Substitutions in a minibinder against a DinB-like protein

The target is a DinB-like domain-containing protein from Bacillaceae.

Target sequence: MMNDGIMTLLSETFEGPKGNGSWFTESKPGSGLFGTIDLLSTEEASVLVEGVTIAAHTDHTRYHLWANNQLLEGKEQDFNWEESWKIGAVGNDEWEQIKNGLHREYLKMSEHISEEKNLKPSTATILISALAHAAYHLGAIRQMIKVVK

Starting binder: SFDLSEDITDEEEQEFNRLARKFVIAMAEYGANRLGDNPEEYRKAYLEAKRELEDYLEELEERQRRRSN

Predicted structure:
Amino acid sequence: MMNDGIMTLLSETFEGPKGNGSWFTESKPGSGLFGTIDLLSTEEASVLVEGVTIAAHTDHTRYHLWANNQLLEGKEQDFNWEESWKIGAVGNDEWEQIKNGLHREYLKMSEHISEEKNLKPSTATILISALAHAAYHLGAIRQMIKVVK
Amino acid sequence: SFDLSEDITDEEEQEFNRLARKFVIAMAEYGANRLGDNPEEYRKAYLEAKRELEDYLEELEERQRRRSN
Repeated sequence: MMNDGIMTLLSETFEGPKGNGSWFTESKPGSGLFGTIDLLSTEEASVLVEGVTIAAHTDHTRYHLWANNQLLEGKEQDFNWEESWKIGAVGNDEWEQIKNGLHREYLKMSEHISEEKNLKPSTATILISALAHAAYHLGAIRQMIKVVK
Repeated sequence: SFDLSEDITDEEEQEFNRLARKFVIAMAEYGANRLGDNPEEYRKAYLEAKRELEDYLEELEERQRRRSN
């Protein structure tokens, strides 16, 4: 089932490989987006690197997932992509809220994939776009970590 | 009606999975190298992978349309 292949890629991007696979040339448990951001202090997530913070990348990723979940649920809205980048430096509570929101939207998308019985091309496009977008920001965050740690 | 999850062969599903993984990896590599010495190389790679996947999805849709009534 194509749903299983899409879910595998989504899970690897957010949760990391299951310990015997390779994603980005090496197999590392906890190398997904969740494991990557869980290693960061609020201060590290708030450091500007070329004008943007890791917290901003993380919240933008959450917003993009939320937007695609809205589309999957049949809710047509005007999304504000400039507003999705408003986060800069964050406090402790705000950093935890962003990470929790990202986790919530990931679980929602996982649920949509598991419940989809008739995968249309438009649905596959939404899921692949969301997945590729999350992968882009994981790559960006991994590079930024080299500067902020 | 057209359903990618039920109307494709095992070989077609495997090829979709290969192209999707290639695209996702290329996106992550572009993200990691966007501020590096040679970001255009990674940008071209992800755009090629994206086009390859999109072309394959169009081909799958065309194959299935030929069999739909």

All structures and binding effects here come from computation, and none has been measured.

Design 1. The combined p.Glu13Val, p.Ala32Val and p.Arg34Val change is predicted to be neutral for binding. In the binder's first helix, Val13 gives up glutamate's hydrogen bond to the backbone of target Met1 but touches both Met1 and Met2. Val32 rests on target Gly139 as alanine does, and Val34, in the following loop, keeps target Tyr136 but loses Ala140. Gains and losses may cancel. The starting binder remains the working design.

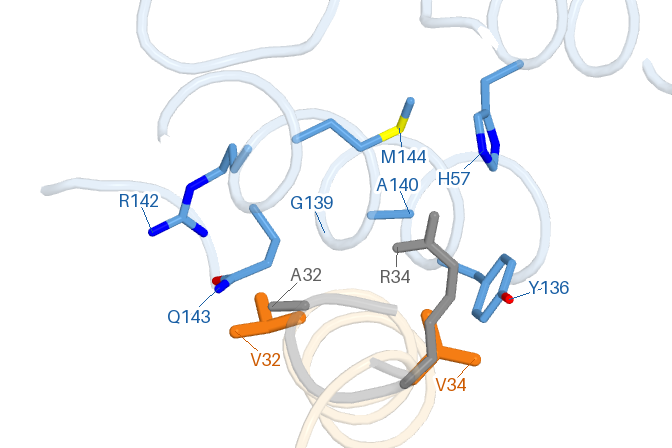
Close-up of p.Ala32Val and p.Arg34Val near target Tyr136, Gly139 and Ala140, with old side chains gray, new ones orange and target residues blue. Dashes in these pictures mark polar contacts in a single prediction; a bond that most other predictions lack is treated as absent in the text.

Design 2. Predicted affinity after p.Asn17Arg, p.Met27Phe and p.Gly31Val is sharply reduced. No reliable bound arrangement emerges, so the new contacts are unknown. In the working design, Asn17 grazes target Gly5, Met27 lies against target Ala132 and Tyr136, and Gly31 skims target Tyr136, Gly139 and Ala140. A rigid ring at 27 or a side chain at 31 could hold the helices apart, but no substitution is isolated. All are dropped.

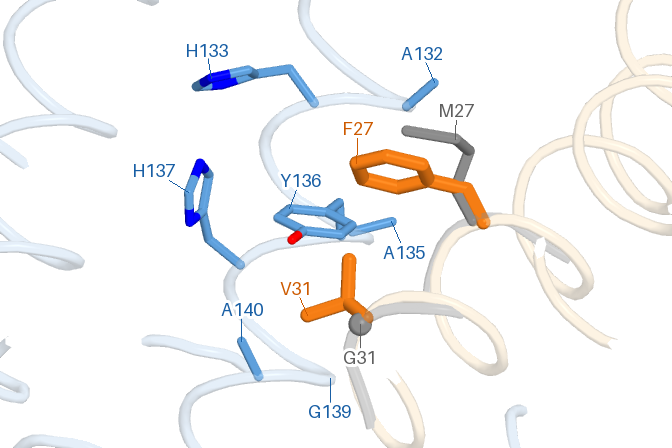
p.Met27Phe and p.Gly31Val, laid onto the working design's pose, near target Ala132, Tyr136, Gly139 and Ala140.

Design 3. According to the prediction, the p.Tyr30Ile variant binds worse than the working design. Both side chains touch target Tyr136, and the variant even adds a backbone hydrogen bond from binder Gly31 to target Ala140 and a contact from binder Leu35 to target Gln143. These contacts do not explain the decline. Possibly the short, branched isoleucine covers the target's ring less well. Tyr30 stays.

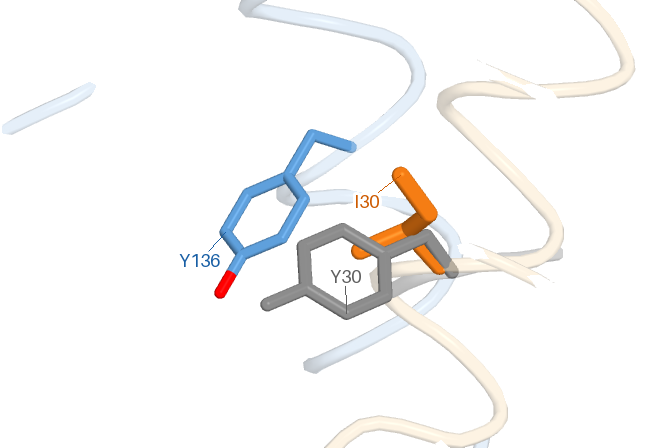
p.Tyr30Ile beside target Tyr136.

Design 4. The binder receives p.Ile25Lys, and the computed outcome is essentially no change. Ile25, in the first helix, leans on target Trp23, while lysine reaches both Trp23 and Phe24. Its hydrocarbon stem can presumably lie along these rings with the charged tip in solvent. The substitution is not carried forward.

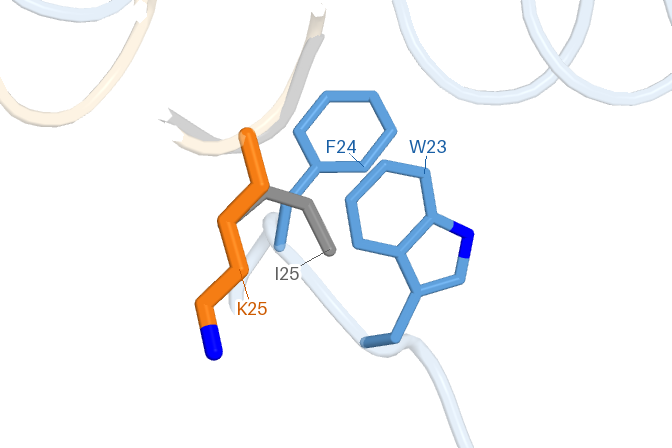
p.Ile25Lys beside target Trp23 and Phe24.

Design 5. Together, p.Leu4Tyr, p.Met27Ile and p.Gly31Gln greatly reduce predicted affinity. The complex cannot be modelled with confidence. Leu4, in the binder's N-terminal loop, normally nestles against target Met2 and Pro121 and forms a backbone hydrogen bond with target Leu119, a fit that tyrosine might disturb. However, Met27 and Gly31 are again replaced beside target Tyr136, so the cause could lie there. The working design stands.

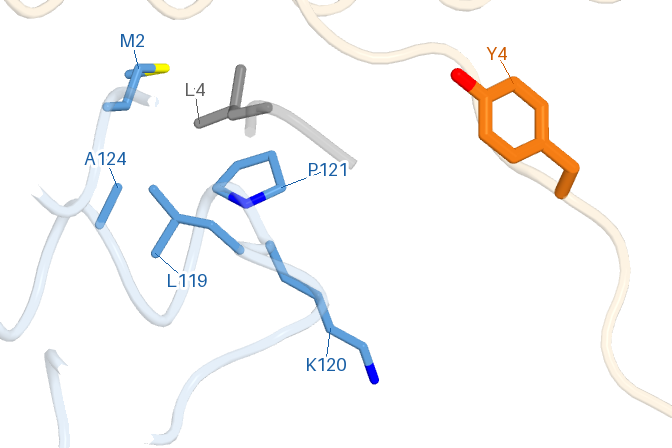
p.Leu4Tyr, laid onto the working design's pose, near target Met2, Leu119 and Pro121.

Design 6. The p.Ile8Phe, p.Phe16Val and p.Tyr30Ile combination hurts predicted binding. Phe8 keeps target Met2 and adds Pro121, but Val16 retains only Met2 of the hydrophobic patch that Phe16 spans, losing target Ile6 and Ile128. Binder Asp3 and Leu4 also lose their hydrogen bonds to target Leu119. Ile30 still touches target Tyr136, but it is unfavorable alone, so the cost of shrinking residue 16 is uncertain. None is kept.

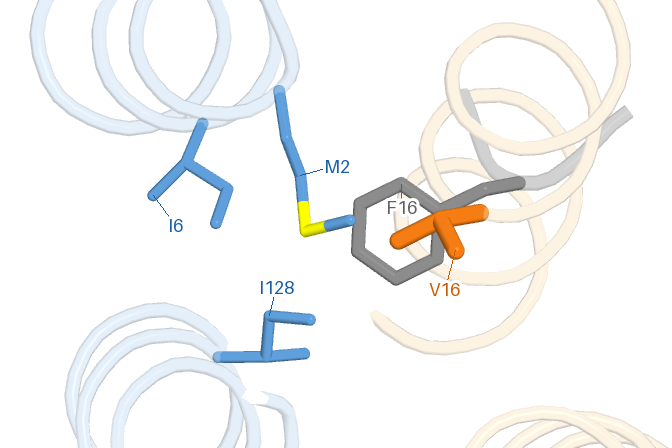
p.Phe16Val near target Met2, Ile6 and Ile128.

Design 7. Computed affinity after p.Arg34Gln is about unchanged. Glutamine keeps arginine's contact with target Tyr136 and loses Ala140, while the binder backbone at 32, 34 and 35 gains hydrogen bonds to target Gln143. Such bonds at an interface edge may merely replace bonds to water. Arg34 remains, though its charge appears dispensable.

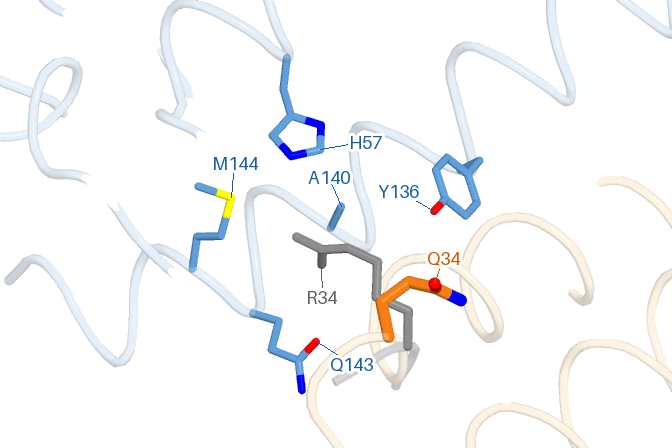
p.Arg34Gln near target Tyr136, Ala140 and Gln143.

Design 8. The variant with p.Ser5Leu, p.Gly31Tyr and p.Arg34Thr is predicted to bind far worse than the working design. It has no dependable docked structure. Ser5 ordinarily sits loosely between target Met1 to Asn3 and target Lys117 to Leu119, where leucine could not supply side-chain hydrogen bonds. Position 34, by target Tyr136 and Ala140, has tolerated other residues. Suspicion falls more on replacing Gly31, which this design shares with designs 2 and 5. The substitutions are discarded.

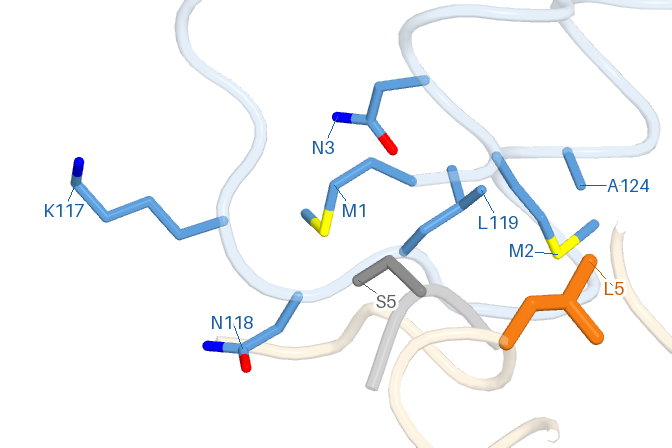
p.Ser5Leu, laid onto the working design's pose, near target Met1, Met2, Asn3 and Asn118.

Design 9. With p.Ser5Asn in the binder, the modelled outcome is an improvement. Where serine only brushes the target, asparagine rests against target Met1 and hydrogen bonds to the backbone of Met2 and to Asn3. Its amide, which can both donate and accept hydrogen bonds, seems to have the right reach to fasten this loop to the target's N-terminus. This becomes the working design.

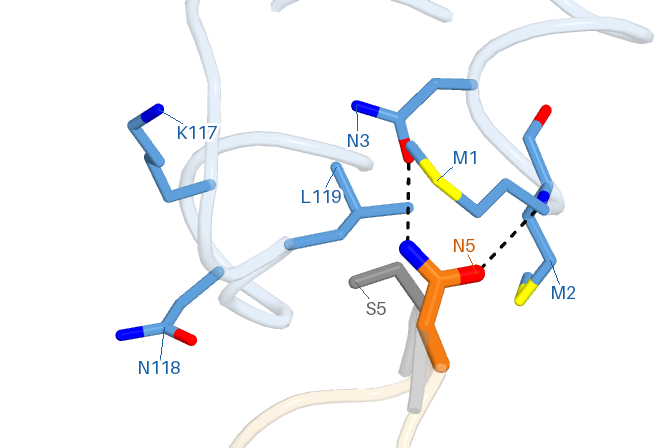
p.Ser5Asn near target Met1, Met2 and Asn3.

Design 10. The p.Asn17Phe substitution is neutral with respect to predicted affinity. Asparagine hardly meets target Gly5, whereas the ring spreads across target Met2, Gly5, Ile6 and Leu9. Meanwhile binder Phe16 loses target Ile6, and binder Glu13 loses its hydrogen bond to target Met1. The new ring may be competing with its neighbors for the same surface. Asn17 is retained.

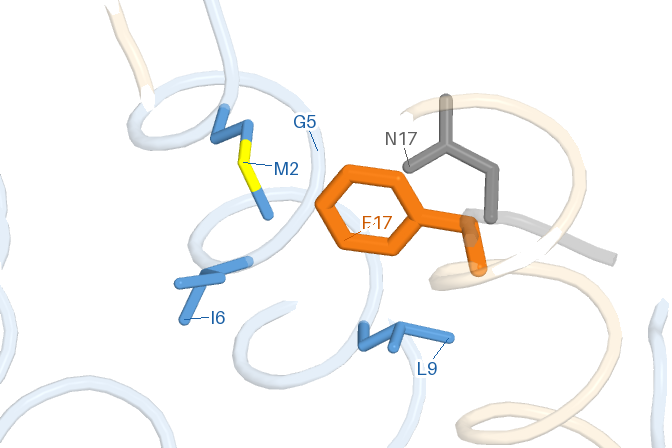
p.Asn17Phe near target Met2, Gly5, Ile6 and Leu9.

Design 11. The p.Phe2Val, p.Ala20Leu and p.Asp55Arg combination helps predicted binding. Val2 preserves the contact with target Pro121, and residue 55, in the second helix, has no lasting target contact in either form. Ala20 scarcely reaches target Leu9, but Leu20 fits among target Ile6, Leu9, Ile128 and Leu131. Binder Arg21 loses its salt bridge to target Glu12. Filling the hydrophobic hollow is a plausible source of the gain, although no variant tests it alone. All three enter the working design.

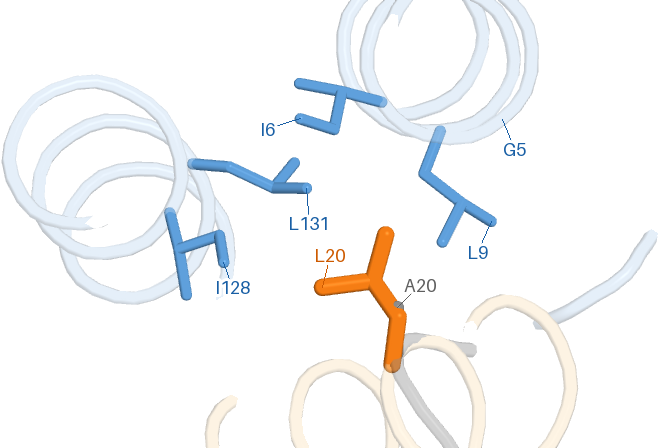
p.Ala20Leu among target Ile6, Leu9, Ile128 and Leu131.

Design 12. Expected affinity after p.Tyr30Arg is much the same. Arginine lies against target Tyr136, as tyrosine does. Given the decline with isoleucine, the position may favor a long side chain with a flat end, which both ring and guanidinium provide. The working design keeps Tyr30.

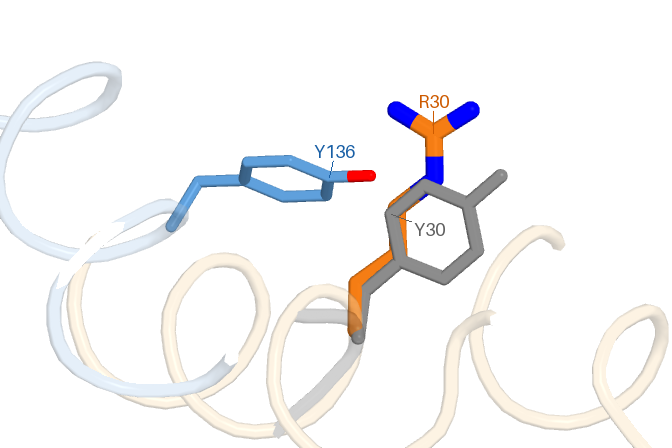
p.Tyr30Arg beside target Tyr136.

Design 13. By the prediction, the variant carrying p.Phe16Glu, p.Met27Tyr and p.Ala32His binds much worse than the working design. Its placement on the target is too uncertain to read contacts. Glu16 would bring a charge to the patch of target Met2, Ile6 and Ile128. Tyr27 would put a stiff ring against target Ala132 and Tyr136, and His32 would add bulk over target Gly139. Any of these could be responsible, and none is adopted.

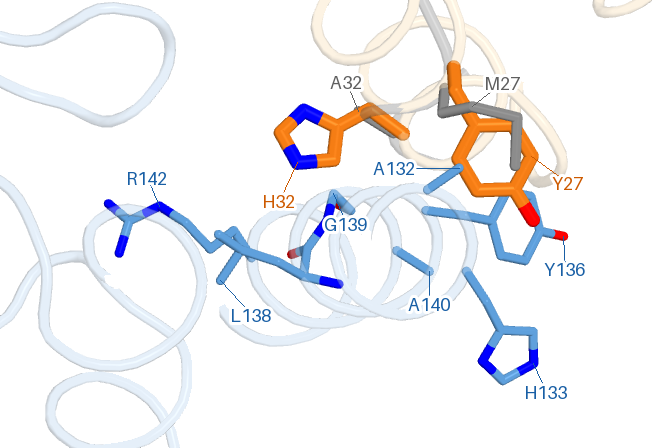
p.Met27Tyr and p.Ala32His, laid onto the working design's pose, near target Ala132, Tyr136 and Gly139.

Design 14. The binder takes p.Asn5Arg, p.Asn17Leu and p.Glu61Leu, and the computed outcome is a decline. Arg5 only grazes target Asn118, giving up asparagine's contacts with target Met1, Met2 and Asn3, and binder Asp3 loses its hydrogen bond to target Leu119. Leu17 gains packing against target Gly5 and Trp23, while Leu61, in the second helix, touches target Pro121 as glutamate does. Loosening of the N-terminal loop would fit design 9, though the effects are not separated. The working design is unchanged.

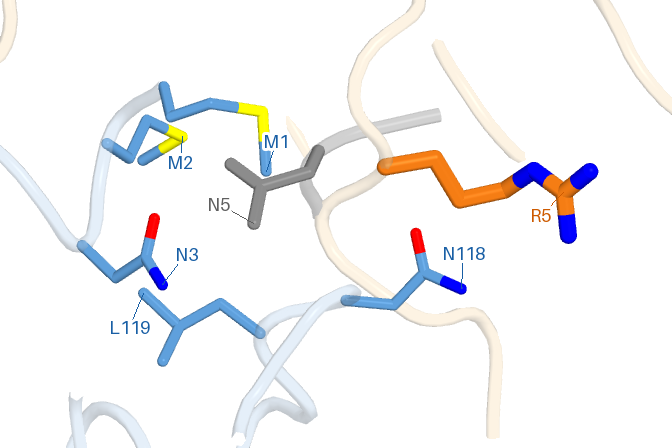
p.Asn5Arg near target Met1, Met2, Asn3 and Asn118.

Design 15. The p.Asp3Asn, p.Arg21Lys and p.Leu35Gly substitutions are jointly neutral for predicted affinity. Asn3 keeps aspartate's contact with target Asn118 and its hydrogen bond to the Leu119 backbone, suggesting that the charge is unnecessary. Lys21 holds target Trp23 but loses Leu9, and Gly35 nearly lets go of target Glu50. The lost contacts appear to contribute little. The set is not carried forward.

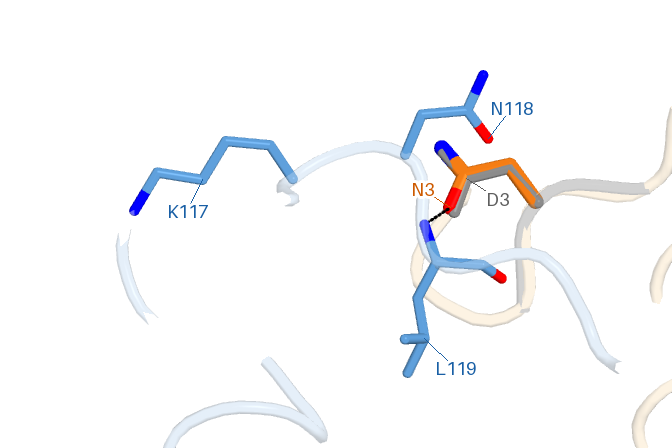
p.Asp3Asn near target Lys117, Asn118 and Leu119.

Design 16. The p.Glu13Met, p.Ala28Ser and p.Leu35Tyr change makes little difference to modelled binding. Met13 trades the hydrogen bond to target Met1 for added contact with Met2 and removes a negative charge near target Asp4, while binder Leu60 loses target Met2. Ser28, nearly as small as alanine, still fits against target Phe24 and Ala135. Tyr35 takes over leucine's contact with target Glu50. The exchanges seem to balance, and none is kept.

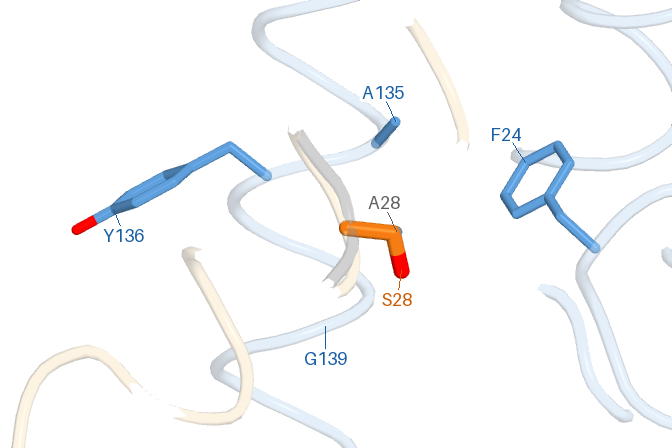
p.Ala28Ser near target Phe24 and Ala135.

The best design overall is design 11, which carries p.Phe2Val, p.Ser5Asn, p.Ala20Leu and p.Asp55Arg. It is predicted to bind better than the starting binder, with a confidently modelled interface.

Final binder: SVDLNEDITDEEEQEFNRLLRKFVIAMAEYGANRLGDNPEEYRKAYLEAKRELERYLEELEERQRRRSN

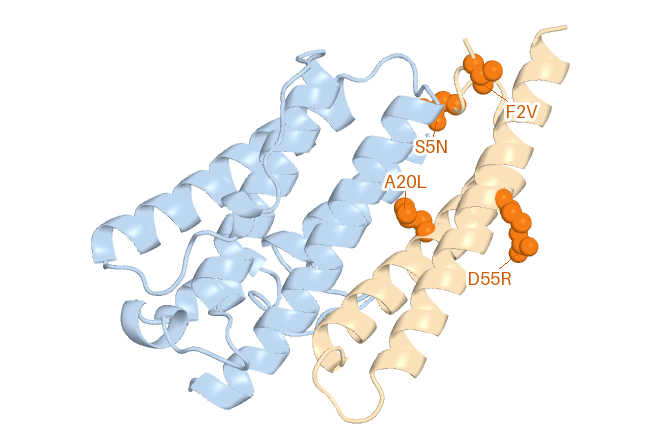
The final complex, with the target pale blue, the binder pale orange and side chains that differ from the start as orange spheres.

For this target, the predictions favor a hydrophobic helix face anchored by a hydrogen-bonding loop. In the loop, binder Asp3 and Leu4 hold the backbone of target Leu119, and a compact amide at 5 engages target Met1 to Asn3. Asn5 is the only substitution that improves predicted binding on its own. On the helix, the favored design has a large nonpolar residue at 16 and leucine at 20, covering target Met2, Ile6, Leu9, Ile128 and Leu131. Binder Phe23, Val24 and a small residue at 28 extend this face toward target Ala132, Phe24 and Ala135. Around target Tyr136, the predictions favor flexible Met27, tyrosine or arginine at 30, and glycine at 31.

The models argue against isoleucine at 30. They also caution against replacing Met27 or Gly31, shrinking or charging residue 16, and putting leucine or arginine at 5, although those warnings all come from combined substitutions. Binder positions 13, 17, 21, 25, 34 and 35 accept some variation, but extra contacts at such sites do not by themselves bring a predicted gain.